# Designing a minibinder against a TfoX N-terminal domain

The target is a TfoX N-terminal domain-containing protein from Micrococcales, possibly represented here by just one domain. The binding site spans several strands and their neighbouring loops, and mixes hydrophobic side chains with charged ones.

Target sequence: MAAAERPARDALAARIRELLDGRVVREVSMFGSRAFMVDERMAVTAGKDGELLVHVAPSRHAELIESTAAEQAFMGERTMGPGWLHVAPEHVQAEDALQFWVDVSLERAG

Starting 67-residue binder: QYEIDLDKLSEAEKRRVVREGEEIWRRYAGHDFDELSWRELLFVMARGYYEAFRNGRSAFRRRRRRR

Co-folded model of the target and the binder:
């Protein structure tokens, strides 16, 4: 029943897990959030209140900030730098919106 | 594949994780998070989430416009 204390996080995490089905994923629970690691890289994290932290290629950062509702991610007062985006819960409610962010998180600059 | 749950650590273990994260946080001041190894990133994020969790805040922050 610990899940009852984080219903928004757990609901978002379940949706992410479904979209990542068939991939090798490591999940890490971190004090109210659930991070999804793909190929030894953090792809997305479901936050306590249903917000999404998205890790994208740094080259996508500026355009995604300009073209979407995503914002620069911070840890406290410190920026997480290029490629780390925060998306509010209202902008990941639609399945196609969440799919977009999961897909972008899986792109590689390489 | 598998799951790591930092919420199941003892209070002493949580304090050790947070202290490690604080040391890494300070050492990498001014660096992008992409410069951290995944282990270093885990500790830094765990530190940040633990502080936010204890204060009832979201660990993720939007760009601030005013104080």
């Amino acid at each position: 029943m610990a899940a009852a204390e984080r219903p928004a996080r757990d609901a978002l995490a379940a949706r992410i897990r479904e979209l990542l089905d068939g991939r090798v994923v490591r999940e890490v629970s971190m004090f109210g959030s659930r991070a999804f690691m793909v190929d030894e890289r953090m792809a997305v994290t479901a936050g306590k209140d249903g917000e999404l932290l998205v890790h994208v290629a740094p080259s996508r950062h500026a355009e995604l900030i300009e073209s979407t509702a995503a914002e620069q991610a911070f840890m406290g007062e410190r920026t997480m730098g290029p490629g780390w985006l925060h998306v509010a819960p209202e902008h990941v409610q639609a399945e196609d919106a969440l799919q977009f962010w999961v897909d972008v998180s899986l792109e590689r600059a390489g | 594949q598998y799951e790591i749950d930092l919420d199941k650590l003892s209070e002493a273990e949580k304090r050790r994780v947070v202290r490690e994260g604080e040391e890494i946080w300070r050492r990498y001041a001014g660096h992008d998070f992409d410069e951290l190894s995944w282990r270093e990133l885990l500790f830094v994020m765990a530190r940040g989430y633990y502080e936010a969790f204890r204060n009832g805040r979201s660990a993720f922050r939007r760009r601030r416009r005013r104080r």

All structures and binding effects here are predictions from computer models, not measurements. Each trial alters the parent, meaning the best design so far.

## Trial 1: Q1→K

Q1→K scores level with the parent, which stays. The binder's first residue only grazes the target's V24 and V25, and lysine still grazes V25, so the added charge seems to have little to act on.

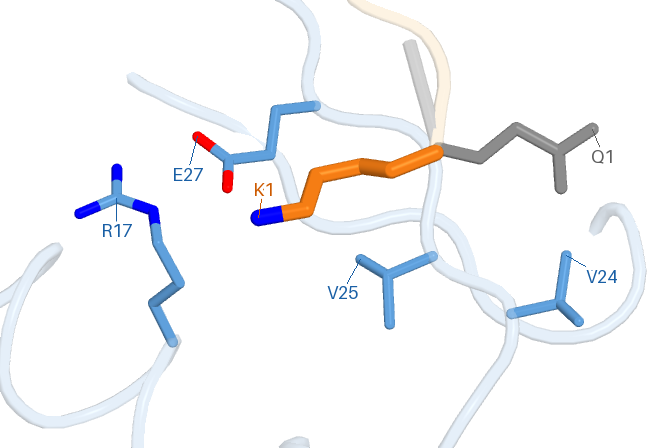
Q1→K near the target's R17, V24, V25 and E27, with the old side chain gray, the new one orange and target residues blue. Each close-up shows one of several predicted models, with close polar atoms joined by dashes; the text goes by what most predictions agree on, which may be fewer bonds.

## Trial 2: R63→M

The modelled interaction is essentially unchanged by R63→M. The loop arginine brushes the target's E71 and F74, whereas methionine rests against F74. This hydrophobic contact brings no clear gain, and arginine stays.

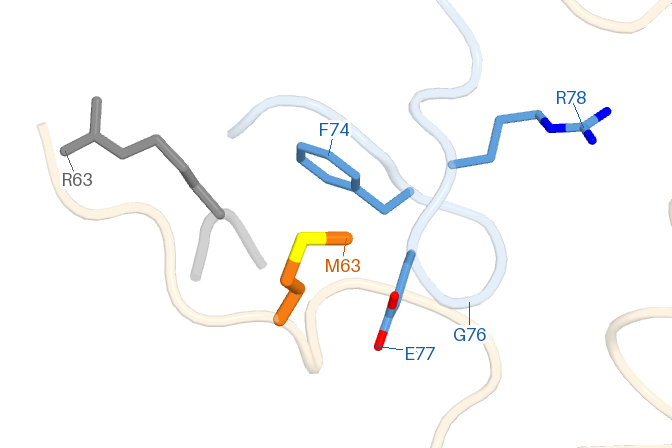
R63→M with the target's F74, G76, E77 and R78, the old binder overlaid on the new pose.

## Trial 3: R57→E

R57→E makes no real difference and is dropped. Glutamate could in principle pair with the target's K48, but both old and new loop residues merely skim it.

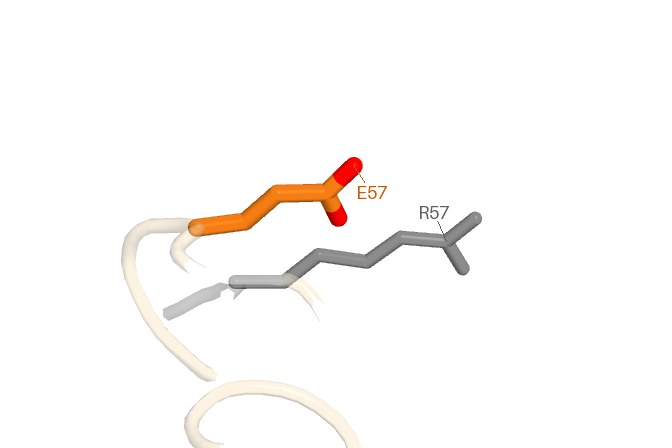
R57→E, with no target residue close enough to draw.

## Trial 4: W38→R

With W38→R, the modelled interaction gets stronger. In the binder's second helix, tryptophan lies against the target's R26 and M37. Arginine keeps the M37 contact and adds a salt bridge to the target's E40, which probably outweighs the like charge of R26 nearby. This design becomes the parent.

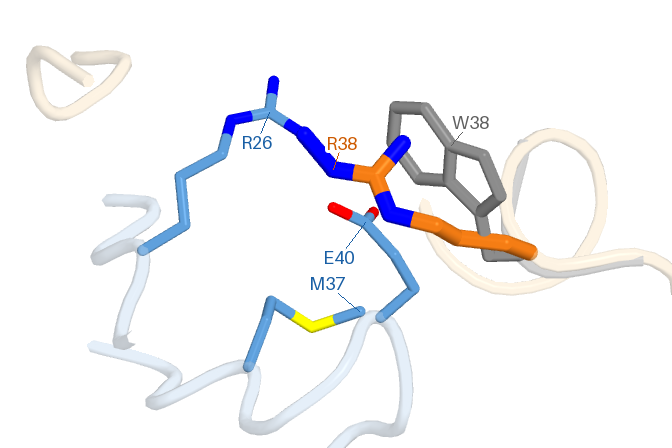
W38→R with the target's R26, M37 and E40.

## Trial 5: V44→W

V44→W scores far below the parent and is discarded. Valine, in the second helix, sits against the target's M75. With tryptophan the model finds no reliable binding arrangement, so there are no new contacts to interpret. The large ring may simply not fit.

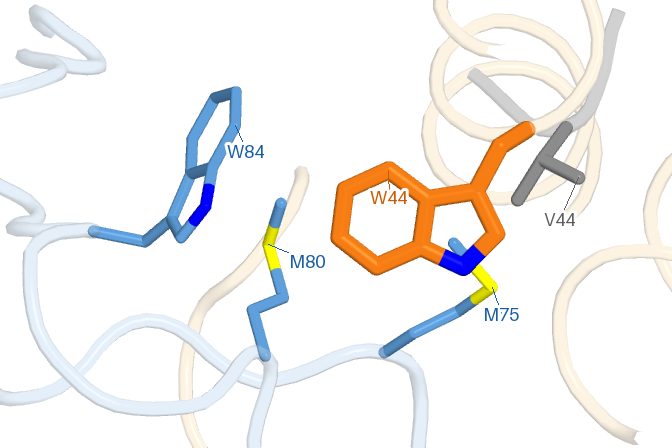
V44→W with the target's M75, M80 and W84.

## Trial 6: D34→N

D34→N ties with the parent. In the loop before the second helix, both residues hydrogen-bond to the target's H55 and W84, suggesting that the charge is dispensable. Asparagine also bonds to the target's P82 backbone, and the binder's D32 meets the target's G81, but the change is not kept here.

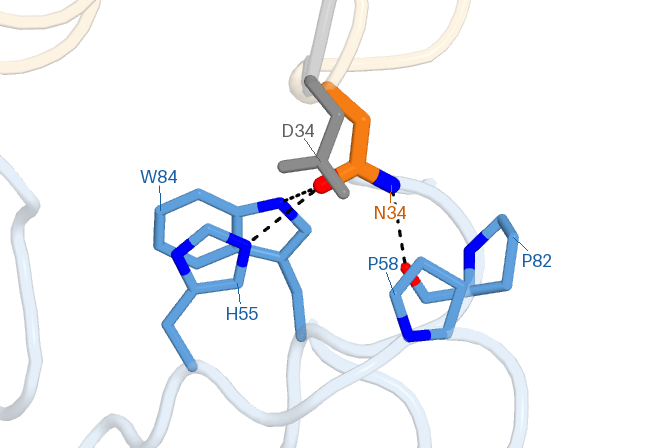
D34→N with the target's H55, P58, P82 and W84.

## Trial 7: R62→I

The score holds steady with R62→I. This loop position trades contact with the target's F74 for contact with E71, apparently an even exchange. The parent remains.

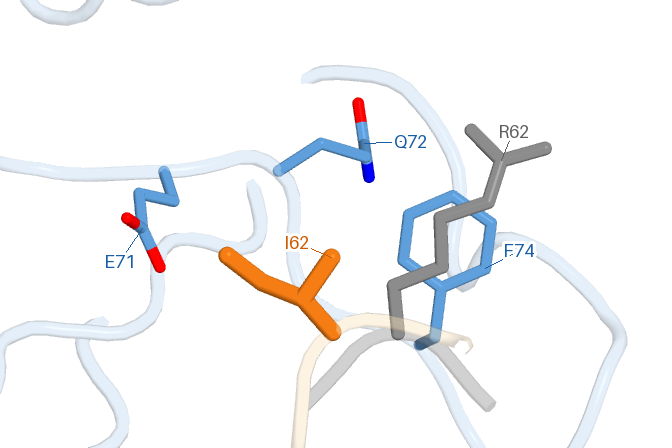
R62→I with the target's E71, Q72 and F74.

## Trial 8: D34→N + Y49→F

Together, D34→N + Y49→F score above the parent, and both carry forward. N34 again bonds to the target's H55, W84 and P82. In the second helix, F49 keeps tyrosine's contacts with the target's M30, S33 and T45 and adds M75. The binder's Q1 also settles against the target's V25, and its D32 against G81 and P82.

Since D34→N alone is neutral, the gain probably comes from F49 or from the combination. Removing a hydroxyl may suit these methionine-rich surroundings.

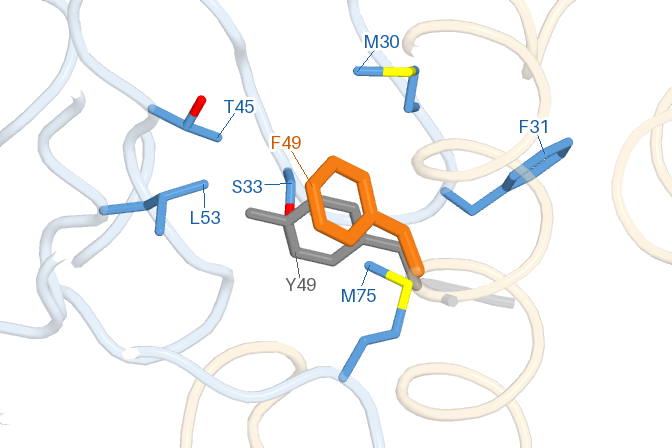
Y49→F with the target's M30, F31, S33, T45, L53 and M75.

## Trial 9: Y2→P

Y2→P makes the modelled interaction stronger, giving a new parent. Near the binder's N-terminus, tyrosine leans on the target's R26 and forms a backbone hydrogen bond with E27. Proline hardly reaches either, though the binder's E3 gains a hydrogen bond to the target's S29. The contacts do not fully explain the gain; proline may stiffen this segment in a useful shape.

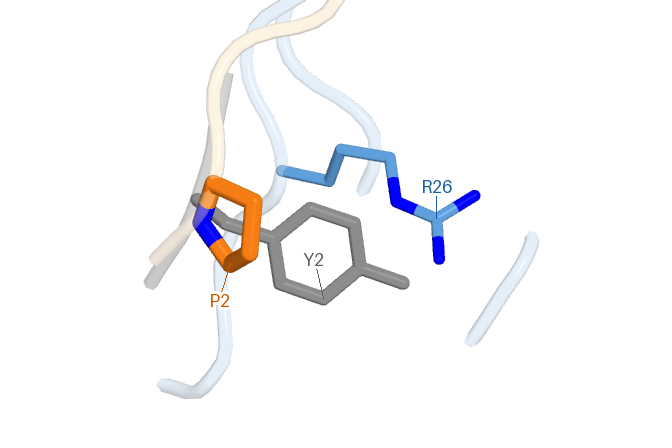
Y2→P with the target's R26.

## Trial 10: N34→I

The modelled interaction weakens with N34→I, so asparagine stays. Isoleucine touches the target's P58 but gives up the hydrogen bonds to H55, W84 and the P82 backbone. Aspartate and asparagine both bond to H55 and W84, which suggests that this position needs a hydrogen-bond acceptor.

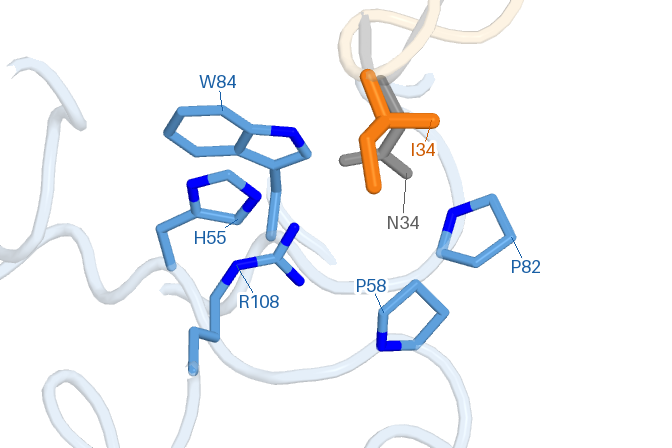
N34→I with the target's H55, P58, P82, W84 and R108.

## Trial 11: L42→W

L42→W scores below the parent and is set aside. This second-helix leucine contacts the target's M37, while tryptophan meets M30 instead. The binder's R38 loses the target's M37 and its M45 loses M30, so the ring appears to crowd its neighbours out.

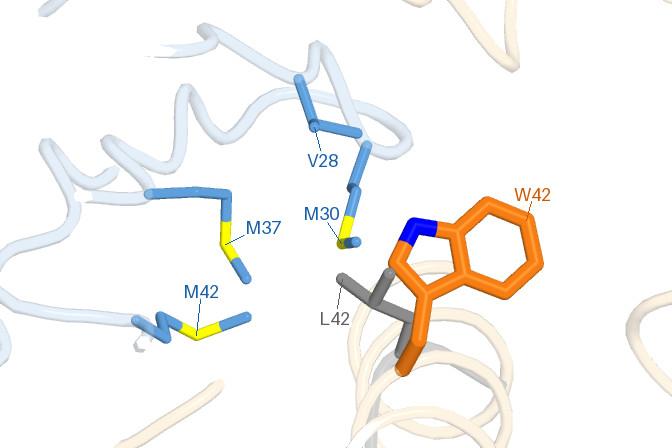
L42→W with the target's V28, M30, M37 and M42.

## Trial 12: H31→A

H31→A leaves the score about where it was and is not adopted. Neither residue in this binder loop makes a lasting target contact, which likely explains the indifference.

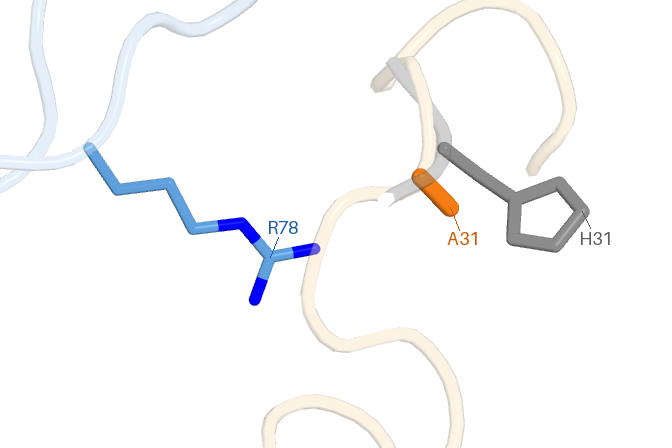
H31→A near the target's R78.

## Trial 13: E3→L

With E3→L, the modelled interaction is about as strong as before. The N-terminal segment's glutamate touches the target's E27, hydrogen-bonds to S29 and forms a salt bridge with R34. Leucine simply lies against E27 and R34. Shedding a negative charge beside E27 may offset the lost bonds. Glutamate stays.

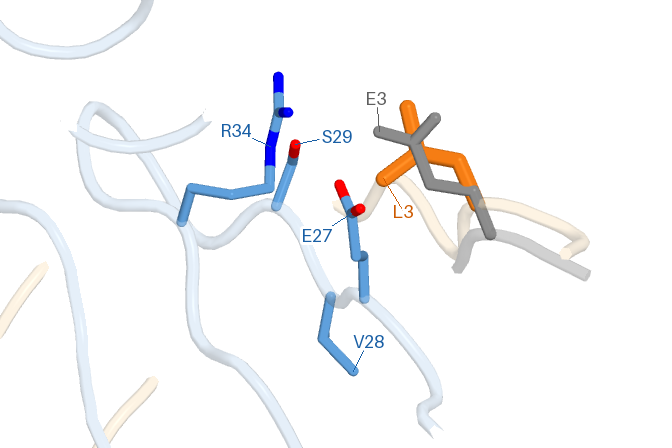
E3→L with the target's E27, V28, S29 and R34.

## Trial 14: L41→I

L41→I falls far below the parent, which is retained. Both residues contact the target's W84 from the second helix, but the surroundings shift. The binder's N34 loses its bonds to the target's H55 and W84, and R38 leaves M37. New contacts from the binder's R38, M45 and F49 do not compensate. Isoleucine branches closer to the backbone, which may disturb how the helix sits.

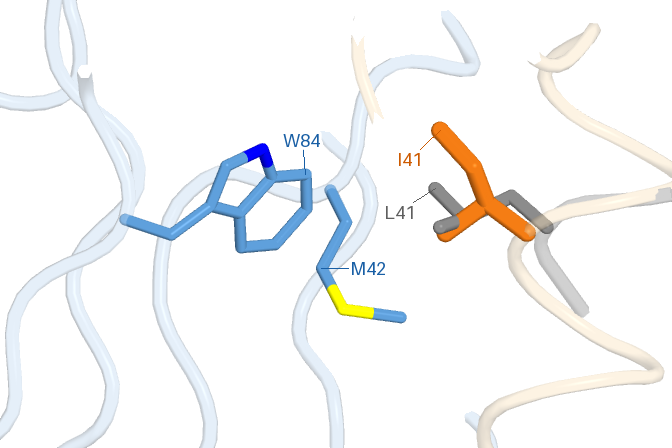
L41→I with the target's M42 and W84.

## Trial 15: F60→E

F60→E gives a weaker modelled interaction and is dropped. From the binder's C-terminal loop, phenylalanine nestles among the target's T45, G47, E51, L52, L53 and H86, and makes a backbone hydrogen bond with F74. Glutamate only brushes H86, and the binder's R61 and R63 lose contacts too. A negative charge beside the target's E51 is probably a poor substitute for the ring.

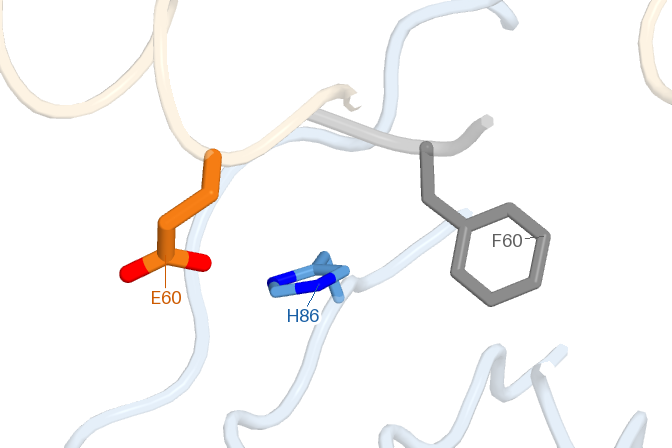
F60→E with the target's H86, the old binder overlaid on the new pose.

## Trial 16: L41→V

The modelled interaction becomes much weaker with L41→V, so leucine stays. Valine still touches the target's W84, but the binder's N34 again loses the target's H55 and R38 loses M37. The binder's M45 trades the target's M80 for L53. Valine shares isoleucine's early branching, suggesting that shape matters here as well as hydrophobicity.

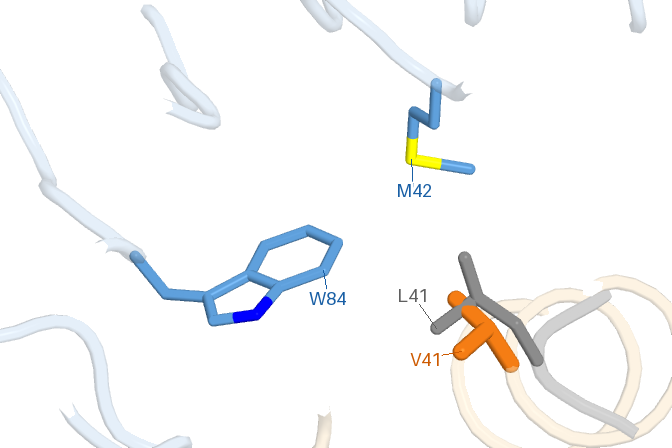
L41→V with the target's M42 and W84.

## The resulting design

The best design comes from trial 9 and carries Y2→P + D34→N + W38→R + Y49→F. It scores far above the start, with a confidently predicted interface.

Final sequence: QPEIDLDKLSEAEKRRVVREGEEIWRRYAGHDFNELSRRELLFVMARGFYEAFRNGRSAFRRRRRRR

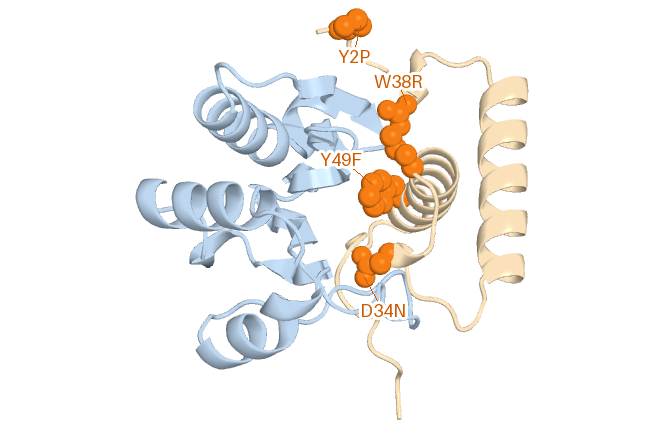
The final complex, with the target pale blue, the binder pale orange and side chains that differ from the start as orange spheres.

## What this target wants from a binder

The predictions favor a closely fitted hydrophobic helix face: leucine at binder position 41 against the target's W84, leucine at 42, compact valine at 44, and phenylalanine at 49 beside the target's M30 and M75. The binder's F60 supplies another anchor near the target's L53 and H86.

Around these, the models favor a hydrogen-bond acceptor at binder position 34 for the target's H55 and W84, arginine at 38 near the target's E40, and proline at 2. The binder's I4 and L6 pair with the target's strand, and its M45, Y50 and F53 add packing, though none of these is varied.

The changes to avoid are tryptophan at binder position 42 or 44, beta-branched residues at 41, isoleucine at 34 and glutamate at 60. Positions 1, 3, 31, 57, 62 and 63 tolerate the substitutions tried, with no predicted gain.